# Review of nanobody mutants against PrtN

An arginine on one of the target's helices lay at the centre of this site, between a hydrophobic patch and a stretch of exposed loop backbone. The target was the pyocin activator protein PrtN from Variovorax paradoxus, and the binder was a nanobody. All structures and binding effects described here were computed, and none was measured in a laboratory.

Target sequence: MTPSALDSSSFEALHMELREALEAKHGPLLGGRALVTSMGHNTSAGLRQAQKRGQVPVALFNLPNRRGYFALTSDVAAWLARARLTGAPASKKGQPIETS

Starting nanobody: QVQLVESGGGPVEAGGSLRLSCAASGRTLSIYDVAWFRQAPGKEREFLSVLFPGGSSPSIADSVKGRFTMSRDPAKITVYLQMNGLKPEDTAVYYCAAVLKPNYRSYRDPSRYDDWGQGTQVTVSS

Computed backbone of the complex, before any changes:
């Protein structure tokens, strides 16, 4: 149920819950397959294309001597918390779901 | 809907610094995508930076990386754009923009954002 003007206390509680669960599994840093999956993509190529198009809703970064993108687990959890609380009834025209 | 107000603009000499502020009336911006754009005379709005919900690090446009950074003050519901090494080509109206329920559009696209401030003028003299 979408709250009347989504409030910060509901967001903070869910963010904390999701962050704790994800950090317990992956630690404070997400990369590789875990990042791809947590962002709702099927492939690393799909995530890379979304990043090039400015469509990834968290800050991605590189690390020295490591290939590919990384994100803070807390940031991915925050994105998921907002998505869960706001819902997503929008039409998906031009944004196909990748399948493998 | 959130009402956004930018402040901190004004005249500055080349090489100088300014810090712009964006605040929402009676509401935290922590659950919004919050972005800074600018518009120079005769040009389209240009993306500068975005902070995502709960995020500590902004995504910053390459054109200003190393000179501009973005941050927030959670205690005061304020988002900042710190601008260093200012150049005459940075002269523009600077806008804060926000969205609660983002669509599939790029975070660099002005049409992604539902709420906009009135803008604050930055004028960099040589």
């Amino acid at each position: 149920m979408t709250p009347s003007a989504l409030d910060s206390s509901s967001f903070e509680a869910l963010h904390m819950e999701l962050r704790e669960a994800l950090e317990a599994k992956h630690g404070p840093l997400l990369g590789g397959r875990a990042l791809v999956t947590s962002m709702g993509h099927n492939t690393s190529a799909g995530l890379r294309q979304a990043q090039k198009r400015g469509q990834v809703p968290v800050a991605l970064f590189n690390l020295p001597n490591r290939r590919g993108y990384f994100a803070l687990t807390s940031d991915v959890a925050a994105w998921l918390a907002r998505a869960r609380l706001t819902g997503a009834p929008a039409s998906k025209k031009g944004q196909p779901i990748e399948t493998s | 809907q959130v009402q956004l107000v930018e402040s901190g603009g004004g005249p500055v000499e080349a090489g100088g610094s300014l810090r712009l502020s964006c605040a929402a009336s009676g509401r935290t911006l922590s659950i919004y995508d919050v972005a800074w754009f600018r518009q120079a005379p005769g040009k389209e709005r240009e993306f500068l930076s975005v902070l995502f919900p709960g995020g500590s690090s902004p995504s910053i446009a390459d054109s200003v990386k190393g000179r501009f950074t973005m941050s927030r003050d959670p205690a005061k519901i304020t988002v900042y754009l710190q601008m260093n090494g200012l150049k005459p080509e940075d002269t523009a109206v600077y806008y804060c923009a926000a969205v609660l329920k983002p669509n599939y559009r790029s975070y660099r696209d002005p049409s992604r954002y539902d709420d906009w401030g009135q803008g604050t003028q930055v004028t960099v003299s040589s």

Residues are numbered sequentially along each chain, without an antibody numbering scheme. In the starting model, the target's R82 formed a salt bridge with the binder's D33 and hydrogen bonds with the backbone of CDR1 and CDR3. The binder's I31 rested against the target's L6 and F11, its F52 covered the target's P57 and V58, and the far end of CDR3 followed the target from K52 to Q55. Every swap below was made in the binder, on the best design so far.

1. S59Y in CDR2 with K101H in CDR3 scored below the starting design. The binder's S59 had only grazed the target's A59, and the tyrosine was just as marginal, near the target's Q51. H101 kept the lysine's contact with the target's T86 and added a hydrogen bond to its backbone. The contacts did not explain the decline, and neither swap could be blamed separately.

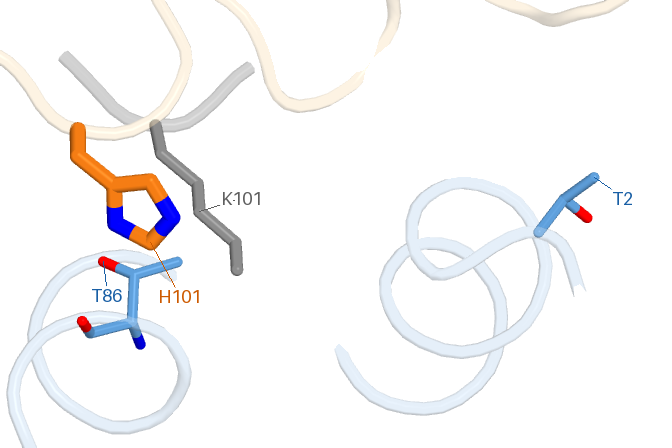
Close-up of K101H near the target's T2 and T86, with the old side chain in gray, the new one in orange and target residues in blue. Here and below, any dashes link polar atoms that lie close in one sampled model; the text follows the consensus of the predictions, so the two can differ.

2. With Y32F in CDR1 and K101V in CDR3, the modelled interaction got weaker. The binder's Y32 had brushed the target's R82, while K101 had lain against the target's T86. The mutant could not be placed reliably, so its contacts were unknown. Losing the tyrosine hydroxyl, the long charged lysine or both could have been responsible.

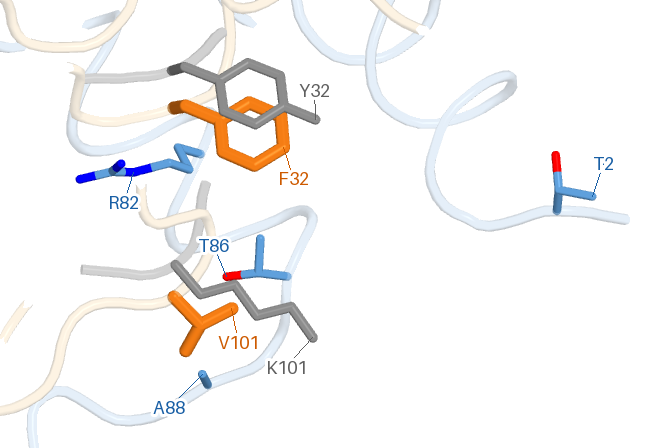
Y32F and K101V, shown with the target's R82, T86 and A88.

3. K101T alone came out far behind in the prediction. The lysine's contact with the target's T86 gave way to a model with no trustworthy binding position. Threonine is short, uncharged and branched next to the backbone, so it may have lacked the necessary reach or altered the shape of CDR3.

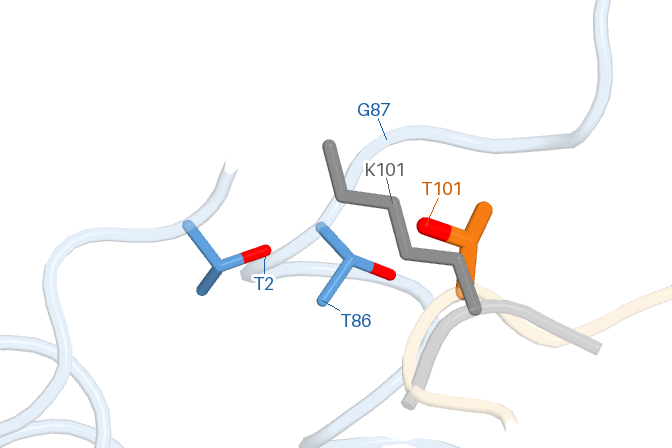
K101T beside the target's T86 and G87.

4. Y107T, in CDR3, was predicted to weaken binding. The backbone hydrogen bond to the target's G54 survived, and the threonine added another to the backbone of that glycine, but the tyrosine's packing against it disappeared. Glycine leaves the main chain open for a large side chain to cover, and the added bond apparently did not repay the loss of that cover.

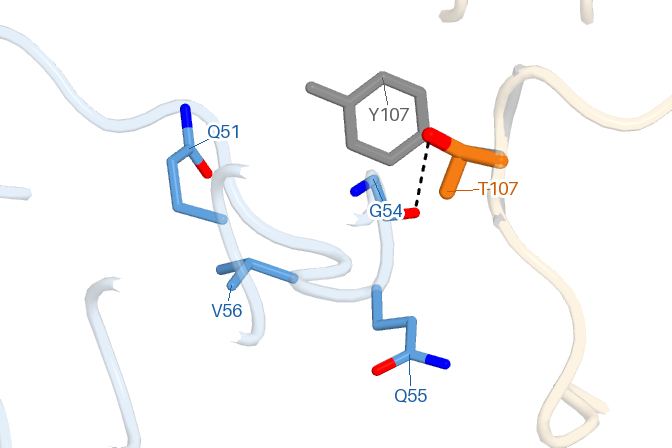
Y107T with the target's Q51, G54, Q55 and V56.

5. The CDR1 swap I31G scored below the starting design. Glycine preserved the backbone hydrogen bond to the target's R82 but gave up the isoleucine's contacts with the target's L6 and F11. Elsewhere, the binder's S30 gained a hydrogen bond and its K76 a salt bridge, both with the target's E12. These polar gains seemed a poor exchange for covering a hydrophobic patch, and glycine may also have loosened the loop.

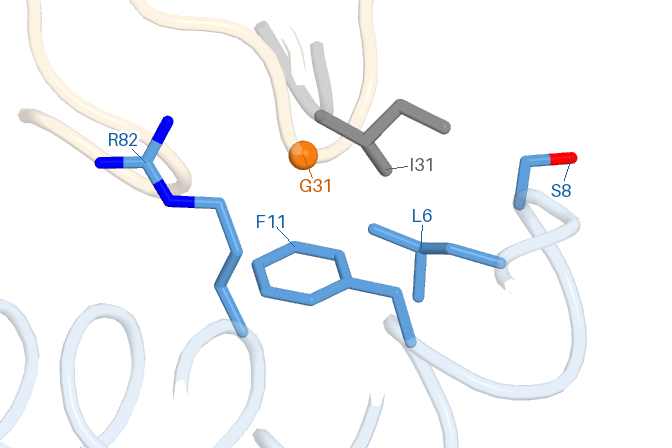
I31G among the target's L6, S8, F11 and R82.

6. I31L and D33A, both in CDR1, made the modelled interaction much weaker. The isoleucine had covered the target's L6 and F11, and the aspartate had paired with the target's R82. No dependable arrangement emerged for the mutant. Removing the arginine's charge partner was the likelier cause, since leucine remains hydrophobic, but the swaps were not separated and leucine's different shape could also have mattered.

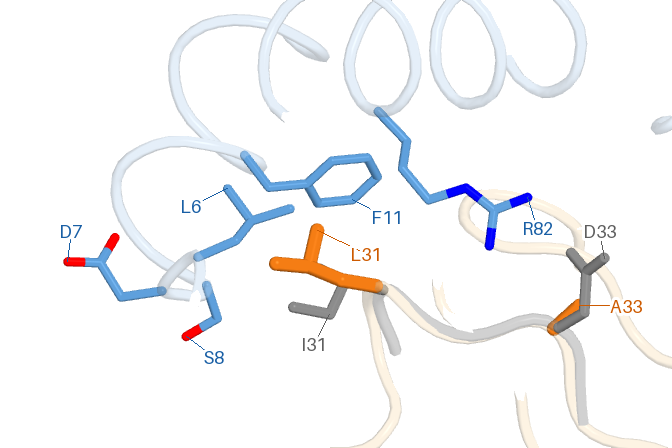
I31L and D33A, laid onto the earlier design's pose, with the target's L6, F11 and R82.

7. S30N, in CDR1, came out ahead in the prediction. The serine had made only glancing contact with the target's S8 and F11, whereas the asparagine lay against F11 and hydrogen-bonded to the target's E12. The binder's T28 gained a hydrogen bond to the target's S8, and its Y104 reached the target's P89 and K92, although I31 lost the target's L6. The longer amide side chain plausibly suited a helix face that mixes aromatic and polar groups. N30 was carried forward.

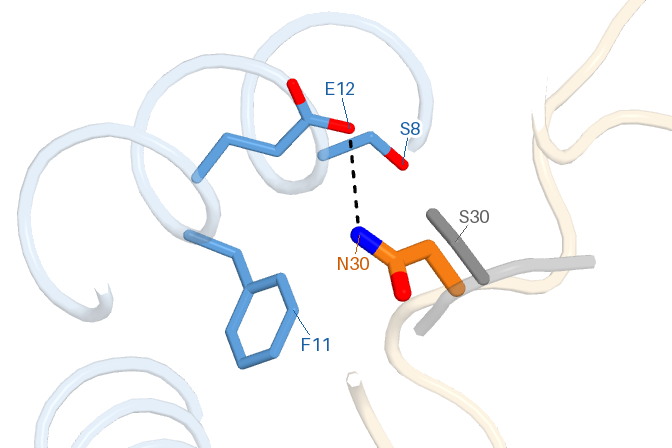
S30N next to the target's S8, F11 and E12.

8. Y107R, in CDR3, scored below the best design so far, which now carried N30. Arginine kept the tyrosine's contacts with the target's G54 and added hydrogen bonds to the target's Q51 and to the backbone of G54 and V56. The binder's R108 gained a bond to the backbone of the target's R53, while S106 stopped resting on G54. The richer network did not explain the result, though partly burying a charge and ordering a flexible side chain both carry costs.

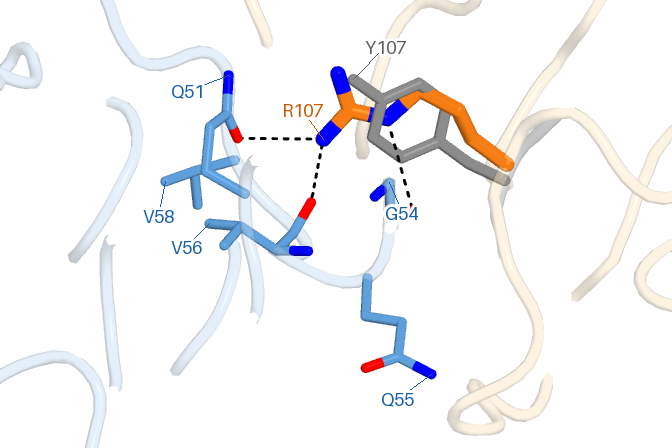
Y107R with the target's Q51, G54 and V56.

9. The CDR3 swap R108Y was predicted to strengthen binding. The arginine had hydrogen-bonded to the backbone of the target's K52, and the tyrosine instead lay across the target's R53 and G54. The binder's Y104 lost its contacts with the target's Q55 and K92, and S106 no longer rested on G54. A neutral ring probably suited this spot because it offered a broad surface and removed a positive charge from beside the target's K52 and R53. Y108 joined N30 in the best design so far.

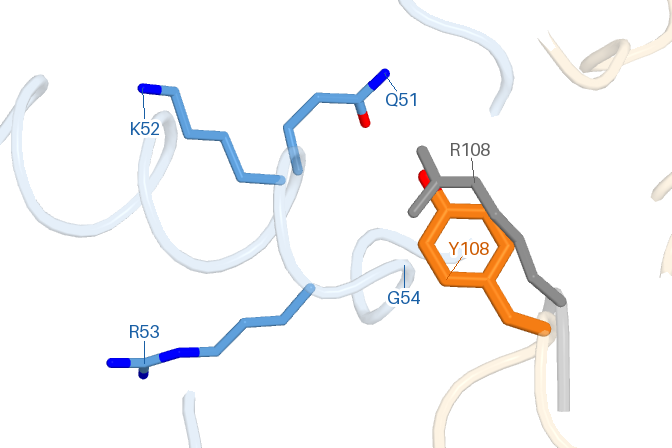
R108Y alongside the target's K52, R53 and G54.

10. Y107R, now made next to Y108, came out behind in the prediction. The arginine retained the contacts with the target's G54 and added a hydrogen bond to the backbone of the target's V56, and the binder's Y104 regained its bond to the target's Q55. However, the binder's K101 left the target's T86, S106 lost a bond to G54, and Y108 slipped off the target's R53. The local gain seemed to be paid for along the rest of CDR3.

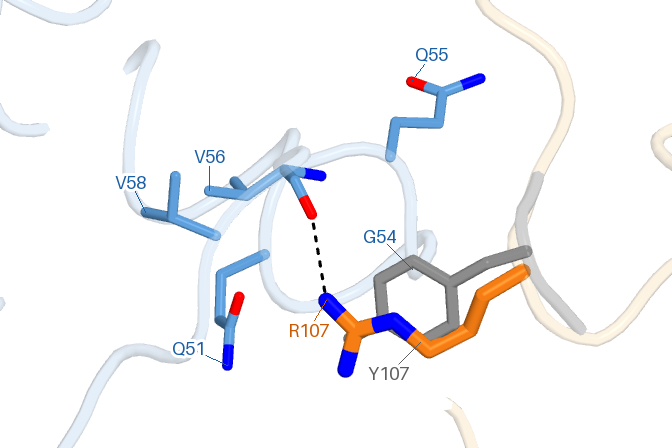
Y107R in the Y108 background, with the target's G54, Q55 and V56.

11. With V99N, near the start of CDR3, the modelled interaction got weaker. The valine had been at the fringe of the target's R82, and the mutant hydrogen-bonded to that arginine through its backbone, which required no particular side chain. The binder's P102 gained contact with the target's T86, while I31 lost its packing against R82. Valine may have served mainly to support the binder's own loops, a role less suited to a polar residue.

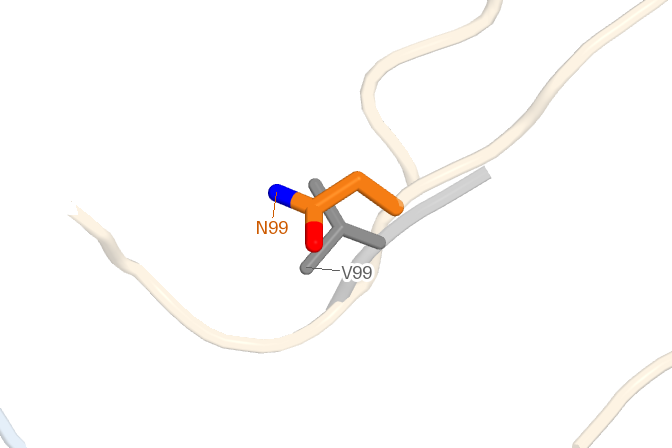
V99N, with no target residue close enough to be drawn.

12. Y108G, in CDR3, was predicted to weaken binding. The tyrosine had covered the target's R53 and G54, and glycine made no lasting contact. The binder's Y104 and S106 picked up contacts with the target's Q55 and G54, respectively, but L100 lost its backbone hydrogen bond to the target's R82 and S106 lost its bond to G54. Since glycine is also uncharged, this result suggested that the ring itself contributed at position 108.

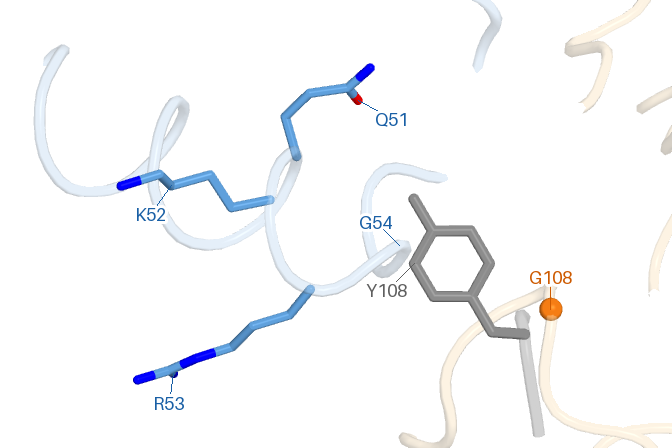
Y108G near the target's K52, R53 and G54.

13. L100F, also in CDR3, scored below the best design so far. Phenylalanine kept both the leucine's backbone hydrogen bond to the target's R82 and its contact with the target's T86. The losses appeared in CDR1: T28 parted from the target's S8, N30 left the target's F11, and I31 lost its bond to R82 while shifting against S8. The bulkier ring probably nudged the neighbouring loop out of place.

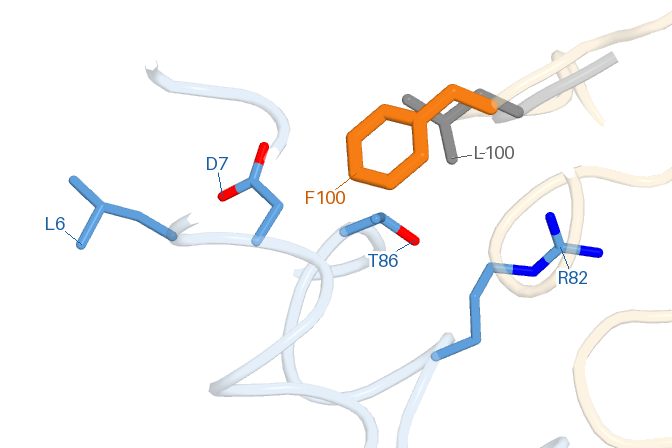
L100F with the target's L6, D7, R82 and T86.

14. K101V, made alone in CDR3, left the modelled interaction far weaker. In the best design so far, the lysine lay against the target's T86 and hydrogen-bonded to its backbone, whereas the mutant could not be positioned with any confidence. Valine resembles threonine in shape, and both fared badly here despite their different polarity. That pointed to lost length or charge, or to branching near the backbone, without distinguishing among them.

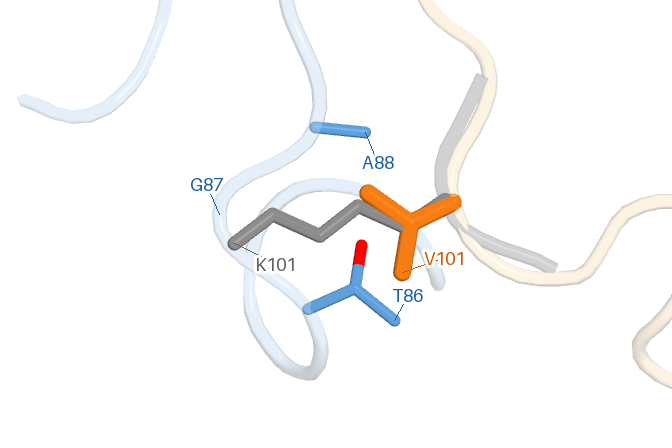
K101V, laid onto the earlier design's pose, near the target's T86, G87 and A88.

15. S57L, in CDR2, scored about level with the best design so far. The serine had skimmed the target's A59, and the leucine reached the target's F61 and L72. The chemistry was well matched, but the added hydrophobic contact brought no clear predicted benefit, for reasons the contacts did not reveal. The swap was not kept.

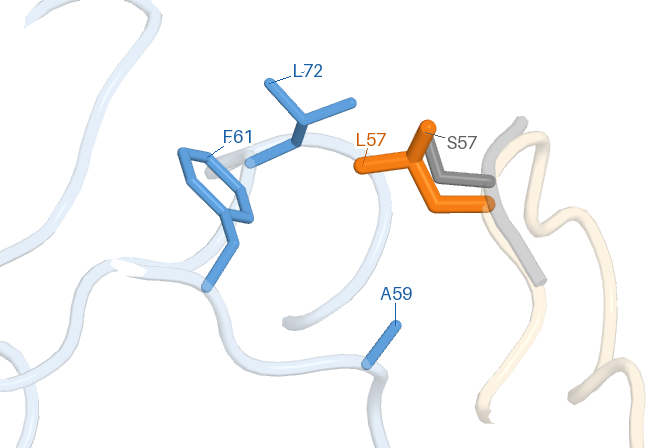
S57L facing the target's A59, F61 and L72.

16. P58V in CDR2 with Y107R in CDR3 came out ahead in the prediction. The proline had hardly reached the target's A59, while the valine settled against it. R107 kept the contacts with the target's G54 and added a hydrogen bond to the backbone of the target's V56. The binder's L100, P102 and Y104 gained contacts with the target's R82, A83 and Q55, respectively, while N30 lost its packing with F11, K101 with T86 and P102 with R82. Y107R alone had scored lower on this same background, so P58V made the difference, perhaps through closer packing or a less constrained CDR2 backbone. The valine was not tested alone, which left open whether it needed the arginine. Both swaps were carried forward.

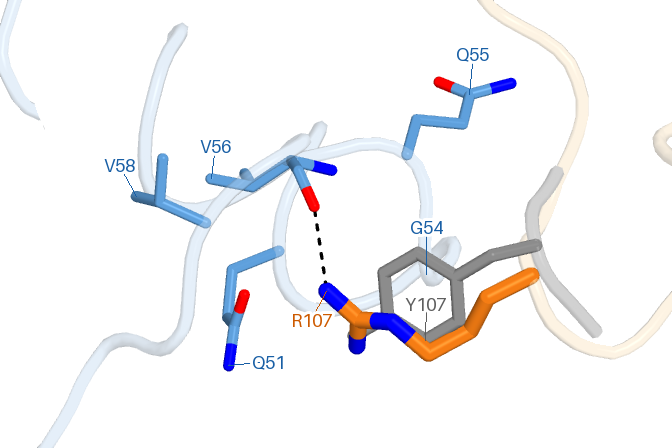
Y107R, from the mutant also carrying P58V, with the target's G54, Q55 and V56.

17. S106Y with R107T, both in CDR3, was predicted to weaken binding greatly. Y106 lay against the target's R53 but lacked the serine's hydrogen bond to its backbone. T107 held on to the target's G54 but lost the bond to V56. The binder's N30, P102 and Y104 regained earlier contacts, while T28, F52 and L100 lost packing with the target's S8, A59 and R82, respectively. Giving up bonds to the exposed backbone may have shifted the whole binder, though neither swap's share could be isolated.

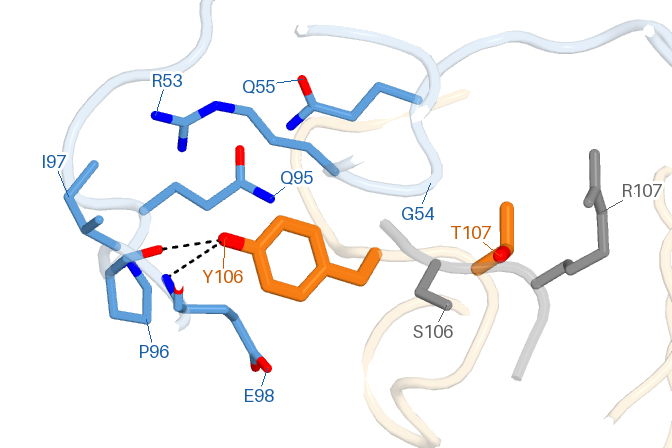
S106Y and R107T with the target's R53, G54 and Q55.

18. The CDR3 swap R105Y scored below the best design so far. The arginine had only brushed the target's G54 and Q55, and the tyrosine was similarly loose beside Q55. The binder's T28 lost its packing with the target's S8, and P102 lost the target's A83. The ring found no surface to cover, and the distant losses hinted at a small shift of the binder, but the cause remained unclear.

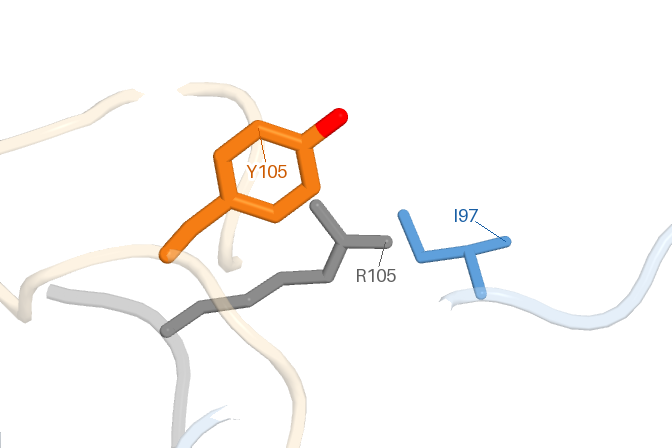
R105Y near the target's I97.

The overall best was mutant 16, which carried S30N, P58V, Y107R and R108Y. It scored far above the starting design, and its interface was predicted with confidence.

Final nanobody: QVQLVESGGGPVEAGGSLRLSCAASGRTLNIYDVAWFRQAPGKEREFLSVLFPGGSSVSIADSVKGRFTMSRDPAKITVYLQMNGLKPEDTAVYYCAAVLKPNYRSRYDPSRYDDWGQGTQVTVSS

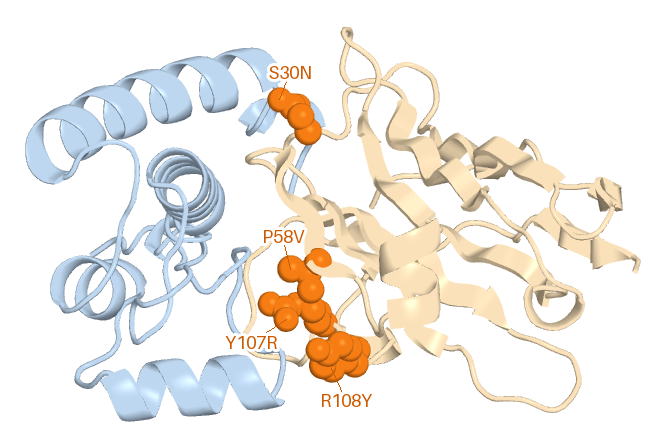
The whole final complex, with the target in pale blue, the binder in pale orange and the side chains that differ from the start as orange spheres.

The predictions favored a binder that surrounded the target's R82, with an acidic side chain at binder position 33, backbone hydrogen bonds from positions 31 and 100, and P53 alongside. The target's F11 was suited by hydrophobic cover from I31, and its S8 and E12 by polar partners, supplied by the binder's T28, N30 and framework K76. The target's loop from P57 to A59 took nonpolar side chains, the binder's F52 and V58, while the binder's S56 hydrogen-bonded to the target's D75.

Along the target's R53 to V56, the favored CDR3 combined hydrogen bonds to the exposed backbone with broad cover of G54. That meant serine at 106, a large side chain at 107 and an aromatic ring at 108. Arginine at 107 came out ahead only in the company of the binder's V58. Lysine remained the preferred residue at 101, even though it made no firm target contact in the final model.

The predictions argued against short branched residues at binder position 101, glycine at 31 or 108, asparagine at 99, threonine at 107 and aromatic rings at 100 or 105. They also gave reason for caution about removing D33 or S106, though each was changed only alongside another swap. An added hydrogen bond or hydrophobic contact was often not enough to improve predicted binding, especially when it came with losses elsewhere in the interface.